Q: The target is a TfoX N-terminal domain-containing protein from Bacteroidota: MAYDEDLEKRLDAALNVFQKSISNYLSKKKMFGGLAIMYKGKMTVGIVKNDLMVRVVEGKMKDILKMDSVRPMDFTNRPLKEFIYVSSDGFKTEEELQNWIELGIEHAQNKLKQ
The starting binder is an antibody Fv: VH: QVQLQESGPGLVKPSETLSLTCTVSGFPIFLQRWHWVRQAPGKGLEWLGVIDTDGSSSYNTPFTSRLTISVDTSKNQFSLKLSSVTAADTAVYYCARKRIFLGLHWGQGTLVTVSS VL: EIVLTQSPDFQSVTPKEKVTITCRASQSIIDDLHWYQQKPDQSPKLLIKHATTLQSGIPSRFSGSGSGTDFTLTINSLEAEDAATYYCQQGLDDPWTFGQGTKLEIK

This is the structural model for those sequences.
Amino acid sequence: MAYDEDLEKRLDAALNVFQKSISNYLSKKKMFGGLAIMYKGKMTVGIVKNDLMVRVVEGKMKDILKMDSVRPMDFTNRPLKEFIYVSSDGFKTEEELQNWIELGIEHAQNKLKQ
Amino acid sequence: QVQLQESGPGLVKPSETLSLTCTVSGFPIFLQRWHWVRQAPGKGLEWLGVIDTDGSSSYNTPFTSRLTISVDTSKNQFSLKLSSVTAADTAVYYCARKRIFLGLHWGQGTLVTVSS
Amino acid sequence: EIVLTQSPDFQSVTPKEKVTITCRASQSIIDDLHWYQQKPDQSPKLLIKHATTLQSGIPSRFSGSGSGTDFTLTINSLEAEDAATYYCQQGLDDPWTFGQGTKLEIK
């Protein structure tokens, strides 16, 4: 396993705090070296090594990328729209972790409306 | 932990503009939607409106002609202006955040009295 | 706009008894129904979020149930300090709407 198991435990606990109309549709999907949380088949957040991976609606990306703990997901030197990594300094508290999960769920809901 | 604090004049004359500010600490204001609610003495709670992350606002129908909600991201504040006030606008005014899936967070409230 | 109707408007109750307050939504709000307690000259205090989840620091004699359109707040052994006005609130759609309130008095 190439991802933080303590972060997975924190993520599991945070997912159980969400209202039932959300938590009933959440599922985990293991990937190469990582973990993803799915909402109605859409990725929301994930764990890659010690970092949180988050999908964020495009309109929020400019301002979110200004945060010190955030960096763009960049494969082959091209930034992927709507994907970020968050370092551990950005989710020290459970409230901070929950806020990132909410952003990922918001993205999934937005995609489902399209 | 996120804190919400309302501020503004406690007394406003009829026909003037009521102006309040909500200062947000502990969370960047541009990441969520922010609401204003009021409660007149002896009455129920009344939702006034919301400002969205893109700066757009939506107002409850009775207030669409008199209400402006705005945001100042540099100060991490959002504001309410209610024009042409009357005694009926006397109320405790609350700013609030709804965490989409985790519940509501309210400020402590500030009383505004409309009187000559 | 989603209308919330509470019942009863007023209730006078003996200490130690069970109290139920109902809230009916004009259309389904799933579980996006919240209960508040308000004492005179105080801000509303959140008791129950998302229909059933007890807010941290609230006594376990309070509970919530229901989903869809029909919701209930229960106080299992009423204490004198529970005399207050109780409101339900939906936040699923804008505008947020509130029930008209239920005033609870102690005999």
Where do they meet?

A: On a largely helical surface of the target, spanning V17 to I22, V57 to M67, and an acidic stretch carrying E95, E102 and E106. Every structure and outcome here is computed, not measured. Numbering is sequential along each chain. Binder residues are marked heavy or light, and the rest are the target's. Each step is compared with the template, the best design so far.

Q: Light T52, in CDR-L2, grazes K20. Would light T52->Y make the binder better?

A: Probably, yes, and it becomes the template. The tyrosine lies against K20 and hydrogen-bonds to its backbone, so longer reach seems to help.

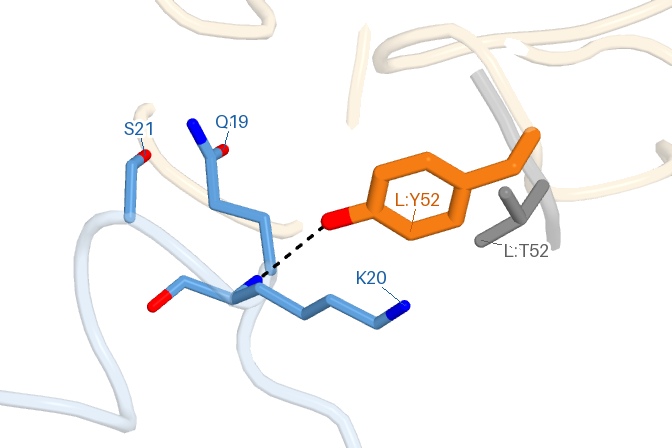
Light T52->Y near Q19, K20 and S21, with the old side chain gray, the new one orange and the target blue. The close-ups each come from a single predicted structure, whose polar contacts are dashed; the text counts only contacts that most of the models share.

Q: Heavy Q32, in CDR-H1, brushes K60, N99 and E102, while heavy R99, in CDR-H3, salt-bridges E95 and E102. Good or bad for binding: heavy Q32->R + heavy R99->S?

A: Neither, by prediction, so the template stays. The pose shifts, heavy R32 bridges to E102 and the serine hydrogen-bonds to it, perhaps offsetting the lost arginine.

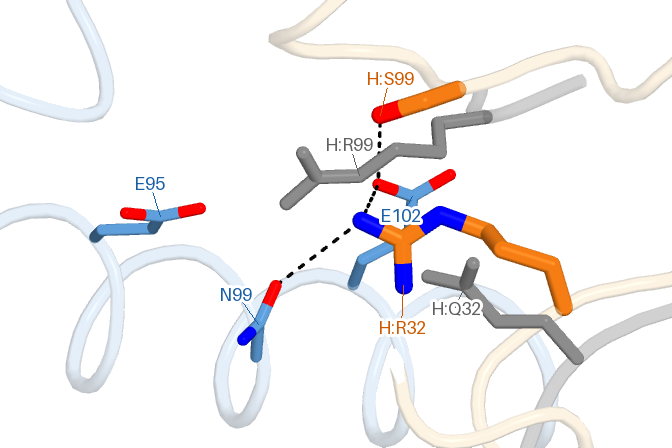
Heavy Q32->R + heavy R99->S near E95, N99 and E102.

Q: Along CDR-H3 from that bridging heavy R99, heavy L102 rests on Q98 and E102. Does heavy R99->K + heavy L102->W gain or lose affinity?

A: It is predicted to lose a great deal. No reliable pose emerges, so contacts cannot explain why.

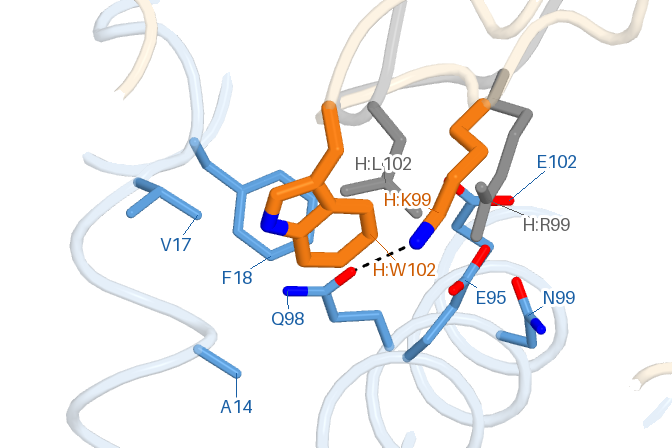
Heavy R99->K + heavy L102->W near F18, E95, Q98 and E102.

Q: Heavy F101 contacts F18, I101 and I105, and shares Q98 and E102 with heavy L102. How does affinity change with heavy F101->R + heavy L102->H?

A: Predicted affinity falls sharply, with no trustworthy pose. Removing two neighboring hydrophobic groups at once may be too costly.

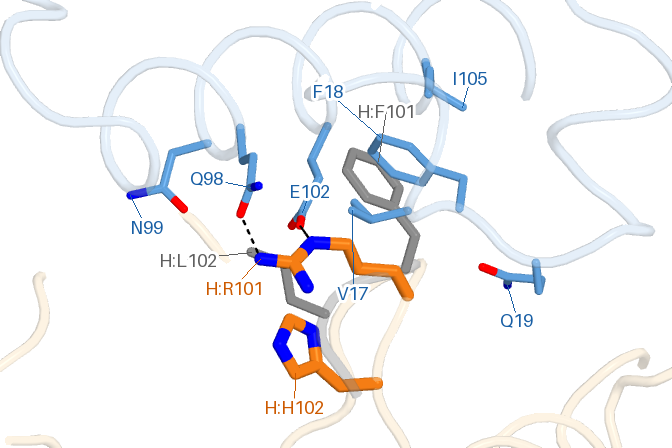
Heavy F101->R + heavy L102->H near F18, Q98 and E102.

Q: Heavy F27 leans on N99, and heavy I100 on I22 and I105. What would you expect from heavy F27->S + heavy I100->L?

A: Expect much stronger binding; both swaps enter the template. The serine only skims E95, while the leucine keeps a backbone bond to E102 and settles against E102 and E106. Heavy Q32 gains a hydrogen bond to N99. Either swap could be improving the fit.

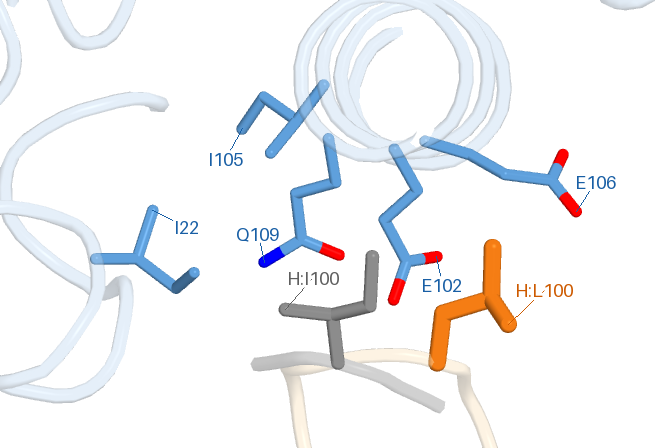
Heavy I100->L near I22, E102, I105 and E106.

Q: Heavy S27 skims E95, and heavy L102 covers V17, F18, Q98 and E102. Does heavy S27->F + heavy L102->Y outperform the template?

A: No, it is predicted to underperform badly. The phenylalanine meets E95 and N99, but the tyrosine holds only F18, and other CDR-H3 contacts drop away. That loop may sit less snugly.

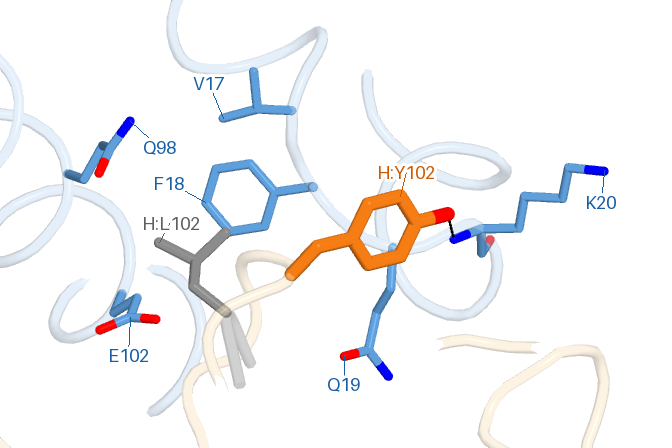
Heavy L102->Y near V17, F18, Q98 and E102.

Q: Heavy L31, in CDR-H1, touches I64 and L103. Would heavy L31->F improve the binder?

A: Probably, yes, and it is kept. The ring retains both contacts and adds K60 and D63, plausibly filling this partly hydrophobic patch better.

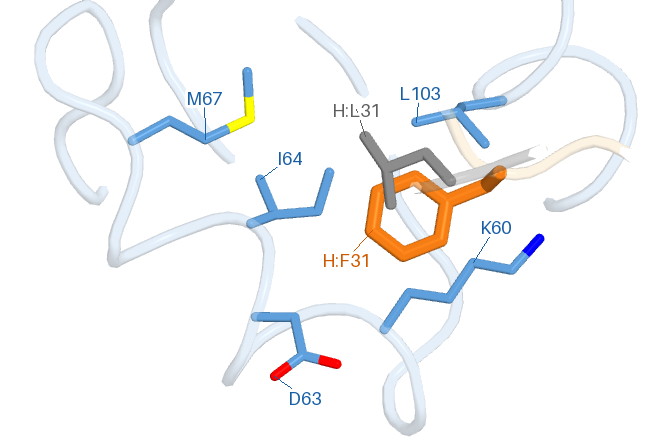
Heavy L31->F near K60, D63, I64 and L103.

Q: Heavy D52 in CDR-H2 and light D93 in CDR-L3 make no lasting contact, whereas heavy R99 bonds to E95, Q98, N99 and E102. Good or bad: heavy D52->S + heavy R99->T + light D93->S?

A: Good, in the prediction, and all three carry forward. The new residues make marginal contact at most, but the pose shifts: heavy F30 gains K60 and I64, and heavy Q32 hydrogen-bonds to E102. Shedding two acids may suit an acidic site, though no swap is isolated.

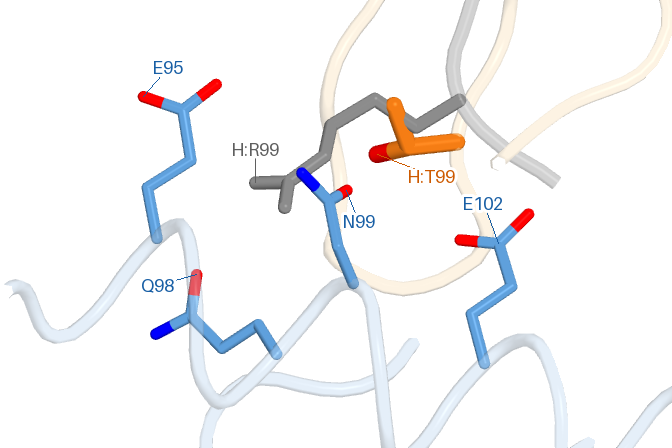
Heavy R99->T near E95, Q98, N99 and E102.

Q: Heavy Q32 hydrogen-bonds to N99 and E102, heavy K98 bonds to Q19, and light L92 brushes S21. Does heavy Q32->S + heavy K98->F + light L92->Y gain or lose affinity?

A: It loses predicted affinity. The serine only grazes K60 and neither ring finds a steady partner, so the lost hydrogen bonds are a likely cause.

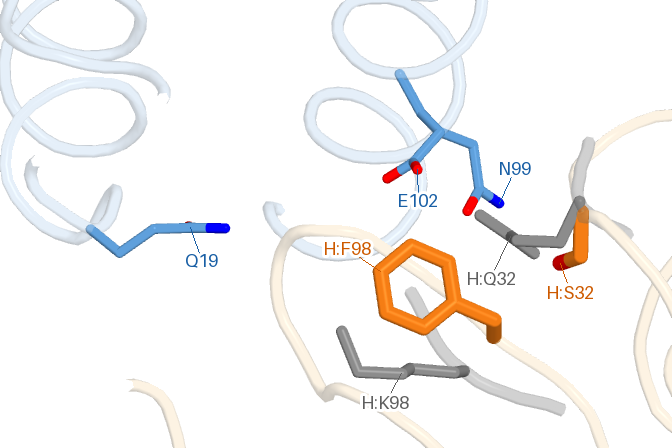
Heavy Q32->S + heavy K98->F near Q19, N99 and E102.

Q: Heavy F31 now sits on N99, W100 and L103, heavy T53 skims G59 and K60, and heavy L100 nestles among F18, I22, E102 and I105. What follows from heavy F31->L + heavy T53->D + heavy L100->I?

A: Predicted affinity falls steeply. In a shifted pose, the leucine meets I64, the aspartate grazes K60, and the isoleucine moves toward L103 and E106. Leaving the F18 patch and losing the heavy Q32 bonds may both hurt.

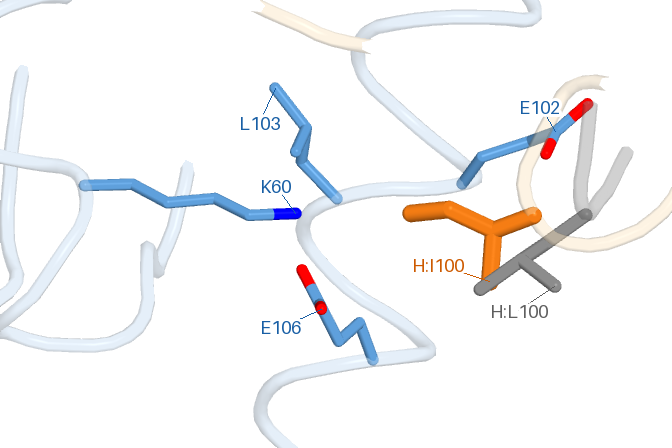
Heavy L100->I near E102, L103 and E106, with the old binder laid onto the new pose.

Q: Heavy Q32 bonds to N99 and E102, and heavy L102 touches V17 and Q19. What should I expect from heavy Q32->H + heavy L102->Y?

A: Expect roughly unchanged binding, so the template stands. Histidine keeps both hydrogen bonds, which may be what matters. The tyrosine adds F18 and a bond to the K20 backbone without evident net benefit.

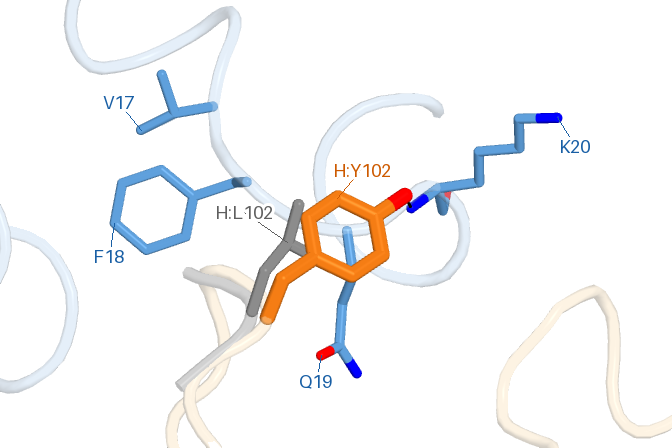
Heavy L102->Y near V17, F18, Q19 and K20.

Q: Heavy F101 lies across V17, F18, E95, Q98 and N99. Does heavy F101->R beat the template?

A: No, predicted performance is on par. Arginine still lies along V17, F18 and Q98 and salt-bridges E95 and E102, perhaps just repaying the cost of burying a charge.

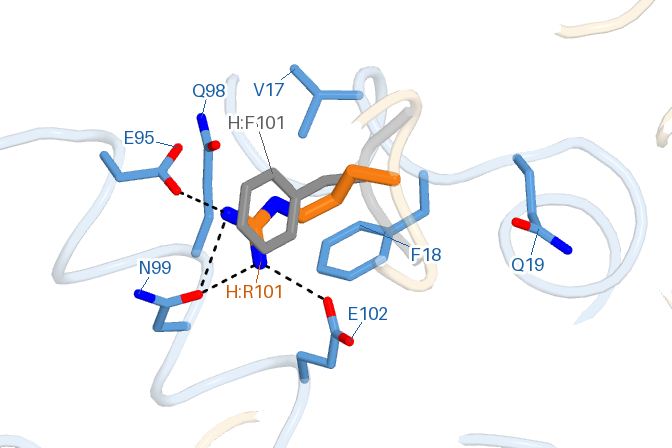
Heavy F101->R near V17, F18, E95 and E102.

Q: Would shrinking that same ring, with heavy F101->V, make the binder better?

A: Probably not; it looks unchanged. Valine also keeps V17, F18 and Q98, suggesting those contacts suffice.

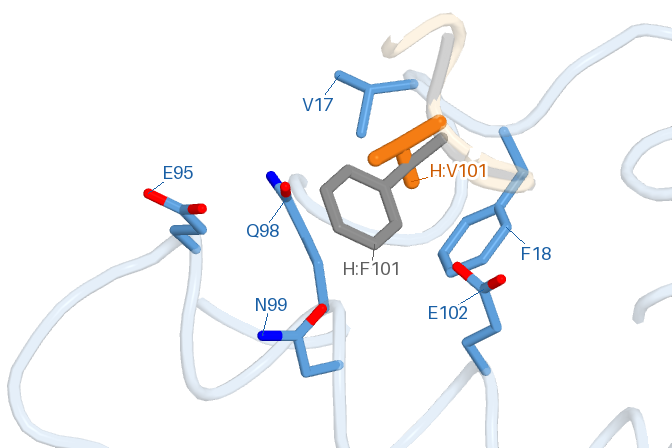
Heavy F101->V near V17, F18 and Q98.

Q: Heavy F30 fits against I64, M67 and L103, with a backbone bond to K60. Good or bad: heavy F30->W?

A: Bad, by prediction. Of those partners only M67 remains, so tryptophan may be too bulky here.

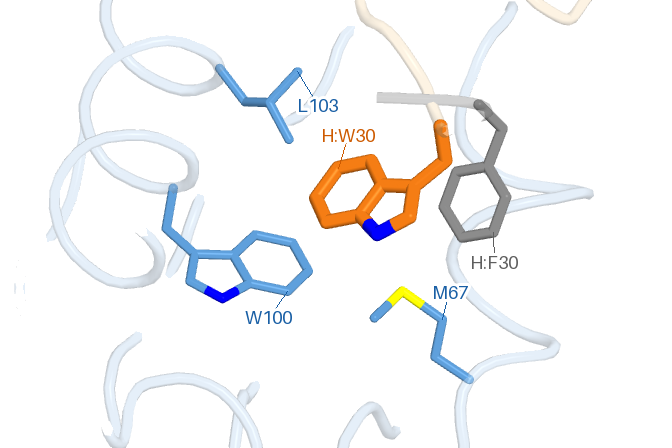
Heavy F30->W near M67, W100 and L103, with the old binder laid onto the new pose.

Q: Heavy S27 grazes N99, heavy Q32 bonds to N99 and E102, and heavy F101 covers the patch around V17 and F18. Does heavy S27->N + heavy Q32->E + heavy F101->K gain or lose affinity?

A: It loses heavily in the prediction. Asparagine bonds to N99 and lysine bridges to E102, but the glutamate also sits close to E102. Repulsion between those acids is the likeliest cause.

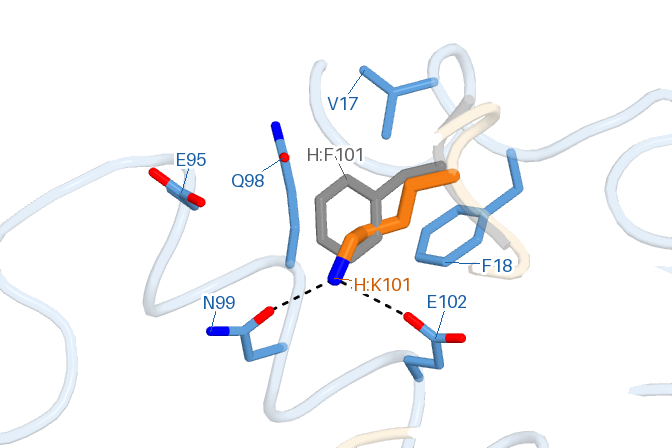
Heavy F101->K near V17, F18, N99 and E102.

Q: Heavy D54 rests on G59 and K60 near E106, heavy L100 sits among F18, I22 and I105, and light L92 brushes S21. How does affinity respond to heavy D54->K + heavy L100->Y + light L92->F?

A: Predicted affinity drops sharply. Lysine bridges to D63, tyrosine keeps the leucine's partners, and phenylalanine meets S21. Heavy Q32 loses its bond to E102, but the contacts hardly explain so large a fall.

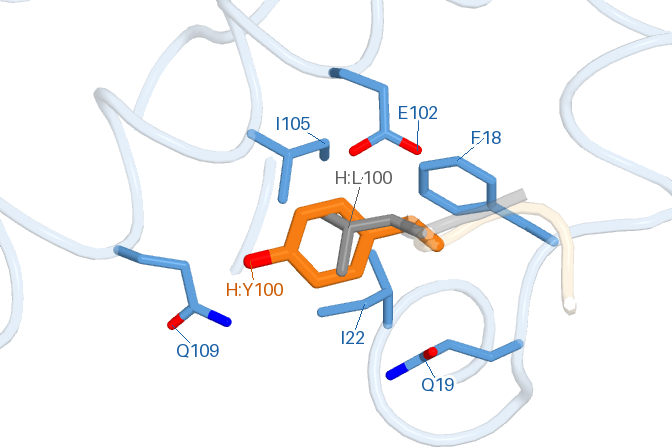
Heavy L100->Y near F18, Q19, I22, E102 and I105.

Q: Heavy L102 touches V17 and Q19. What would you expect from heavy L102->I?

A: Expect about the same binding. Isoleucine keeps only Q19, while light D32 gains a hydrogen bond to Q19, possibly an even trade.

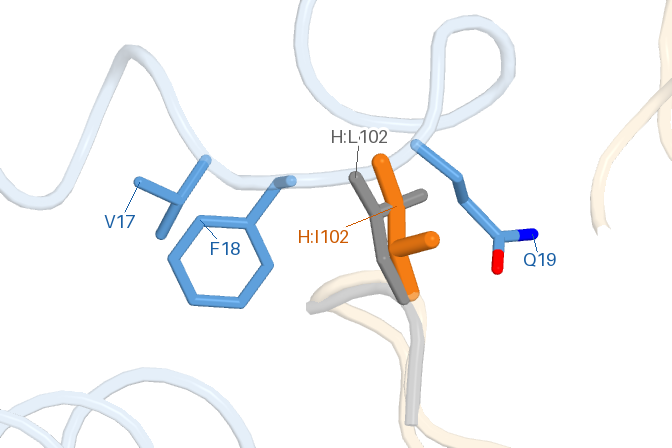
Heavy L102->I near V17, F18 and Q19.

Q: Heavy F31 contacts N99, W100 and L103, and light Y52 now only skims K20. Does heavy F31->L + light Y52->R outperform the template?

A: No, it is predicted to do far worse. Leucine loses W100, arginine finds no steady partner, and heavy Q32 lets go of E102. The missing heavy-chain ring may matter most, though the swaps are not separated.

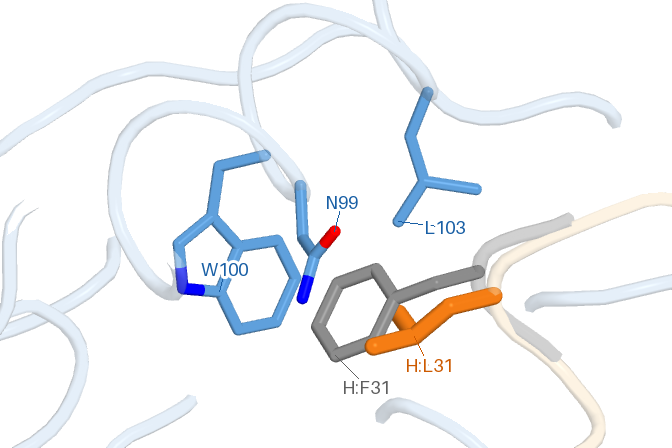
Heavy F31->L near N99, W100 and L103.

Q: Which design comes out best overall?

A: The one carrying heavy F27->S + heavy L31->F + heavy D52->S + heavy R99->T + heavy I100->L + light T52->Y + light D93->S. It is predicted to bind far better than the start, with a confidently modelled interface.
Its sequence is: VH: QVQLQESGPGLVKPSETLSLTCTVSGSPIFFQRWHWVRQAPGKGLEWLGVISTDGSSSYNTPFTSRLTISVDTSKNQFSLKLSSVTAADTAVYYCARKTLFLGLHWGQGTLVTVSS VL: EIVLTQSPDFQSVTPKEKVTITCRASQSIIDDLHWYQQKPDQSPKLLIKHAYTLQSGIPSRFSGSGSGTDFTLTINSLEAEDAATYYCQQGLSDPWTFGQGTKLEIK

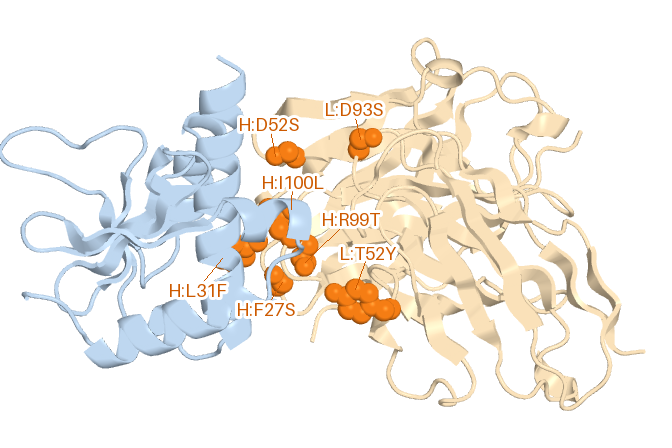
The final complex, with the target pale blue, the binder pale orange and side chains that differ from the start as orange spheres.

Q: So what does this target want from a binder?

A: The predictions favor two hydrophobic anchors: phenylalanines at heavy 30 and 31 against I64, M67, W100 and L103, and leucine at heavy 100 against F18, I22 and I105, its backbone bonded to Q19 and E102. They also favor glutamine or histidine at heavy 32 to hydrogen-bond with N99 and E102, while heavy R97 pairs with E95 and heavy K98 with Q19. Heavy 101 accepts phenylalanine, valine or arginine, all covering V17, F18 and Q98, and heavy 102 accepts leucine or isoleucine.

They disfavor tryptophan at heavy 30. Judging from combined swaps, they also disfavor an acid beside E102, a smaller residue at heavy 31, and making heavy 101 and 102 polar together. Extra salt bridges alone bring no predicted gain.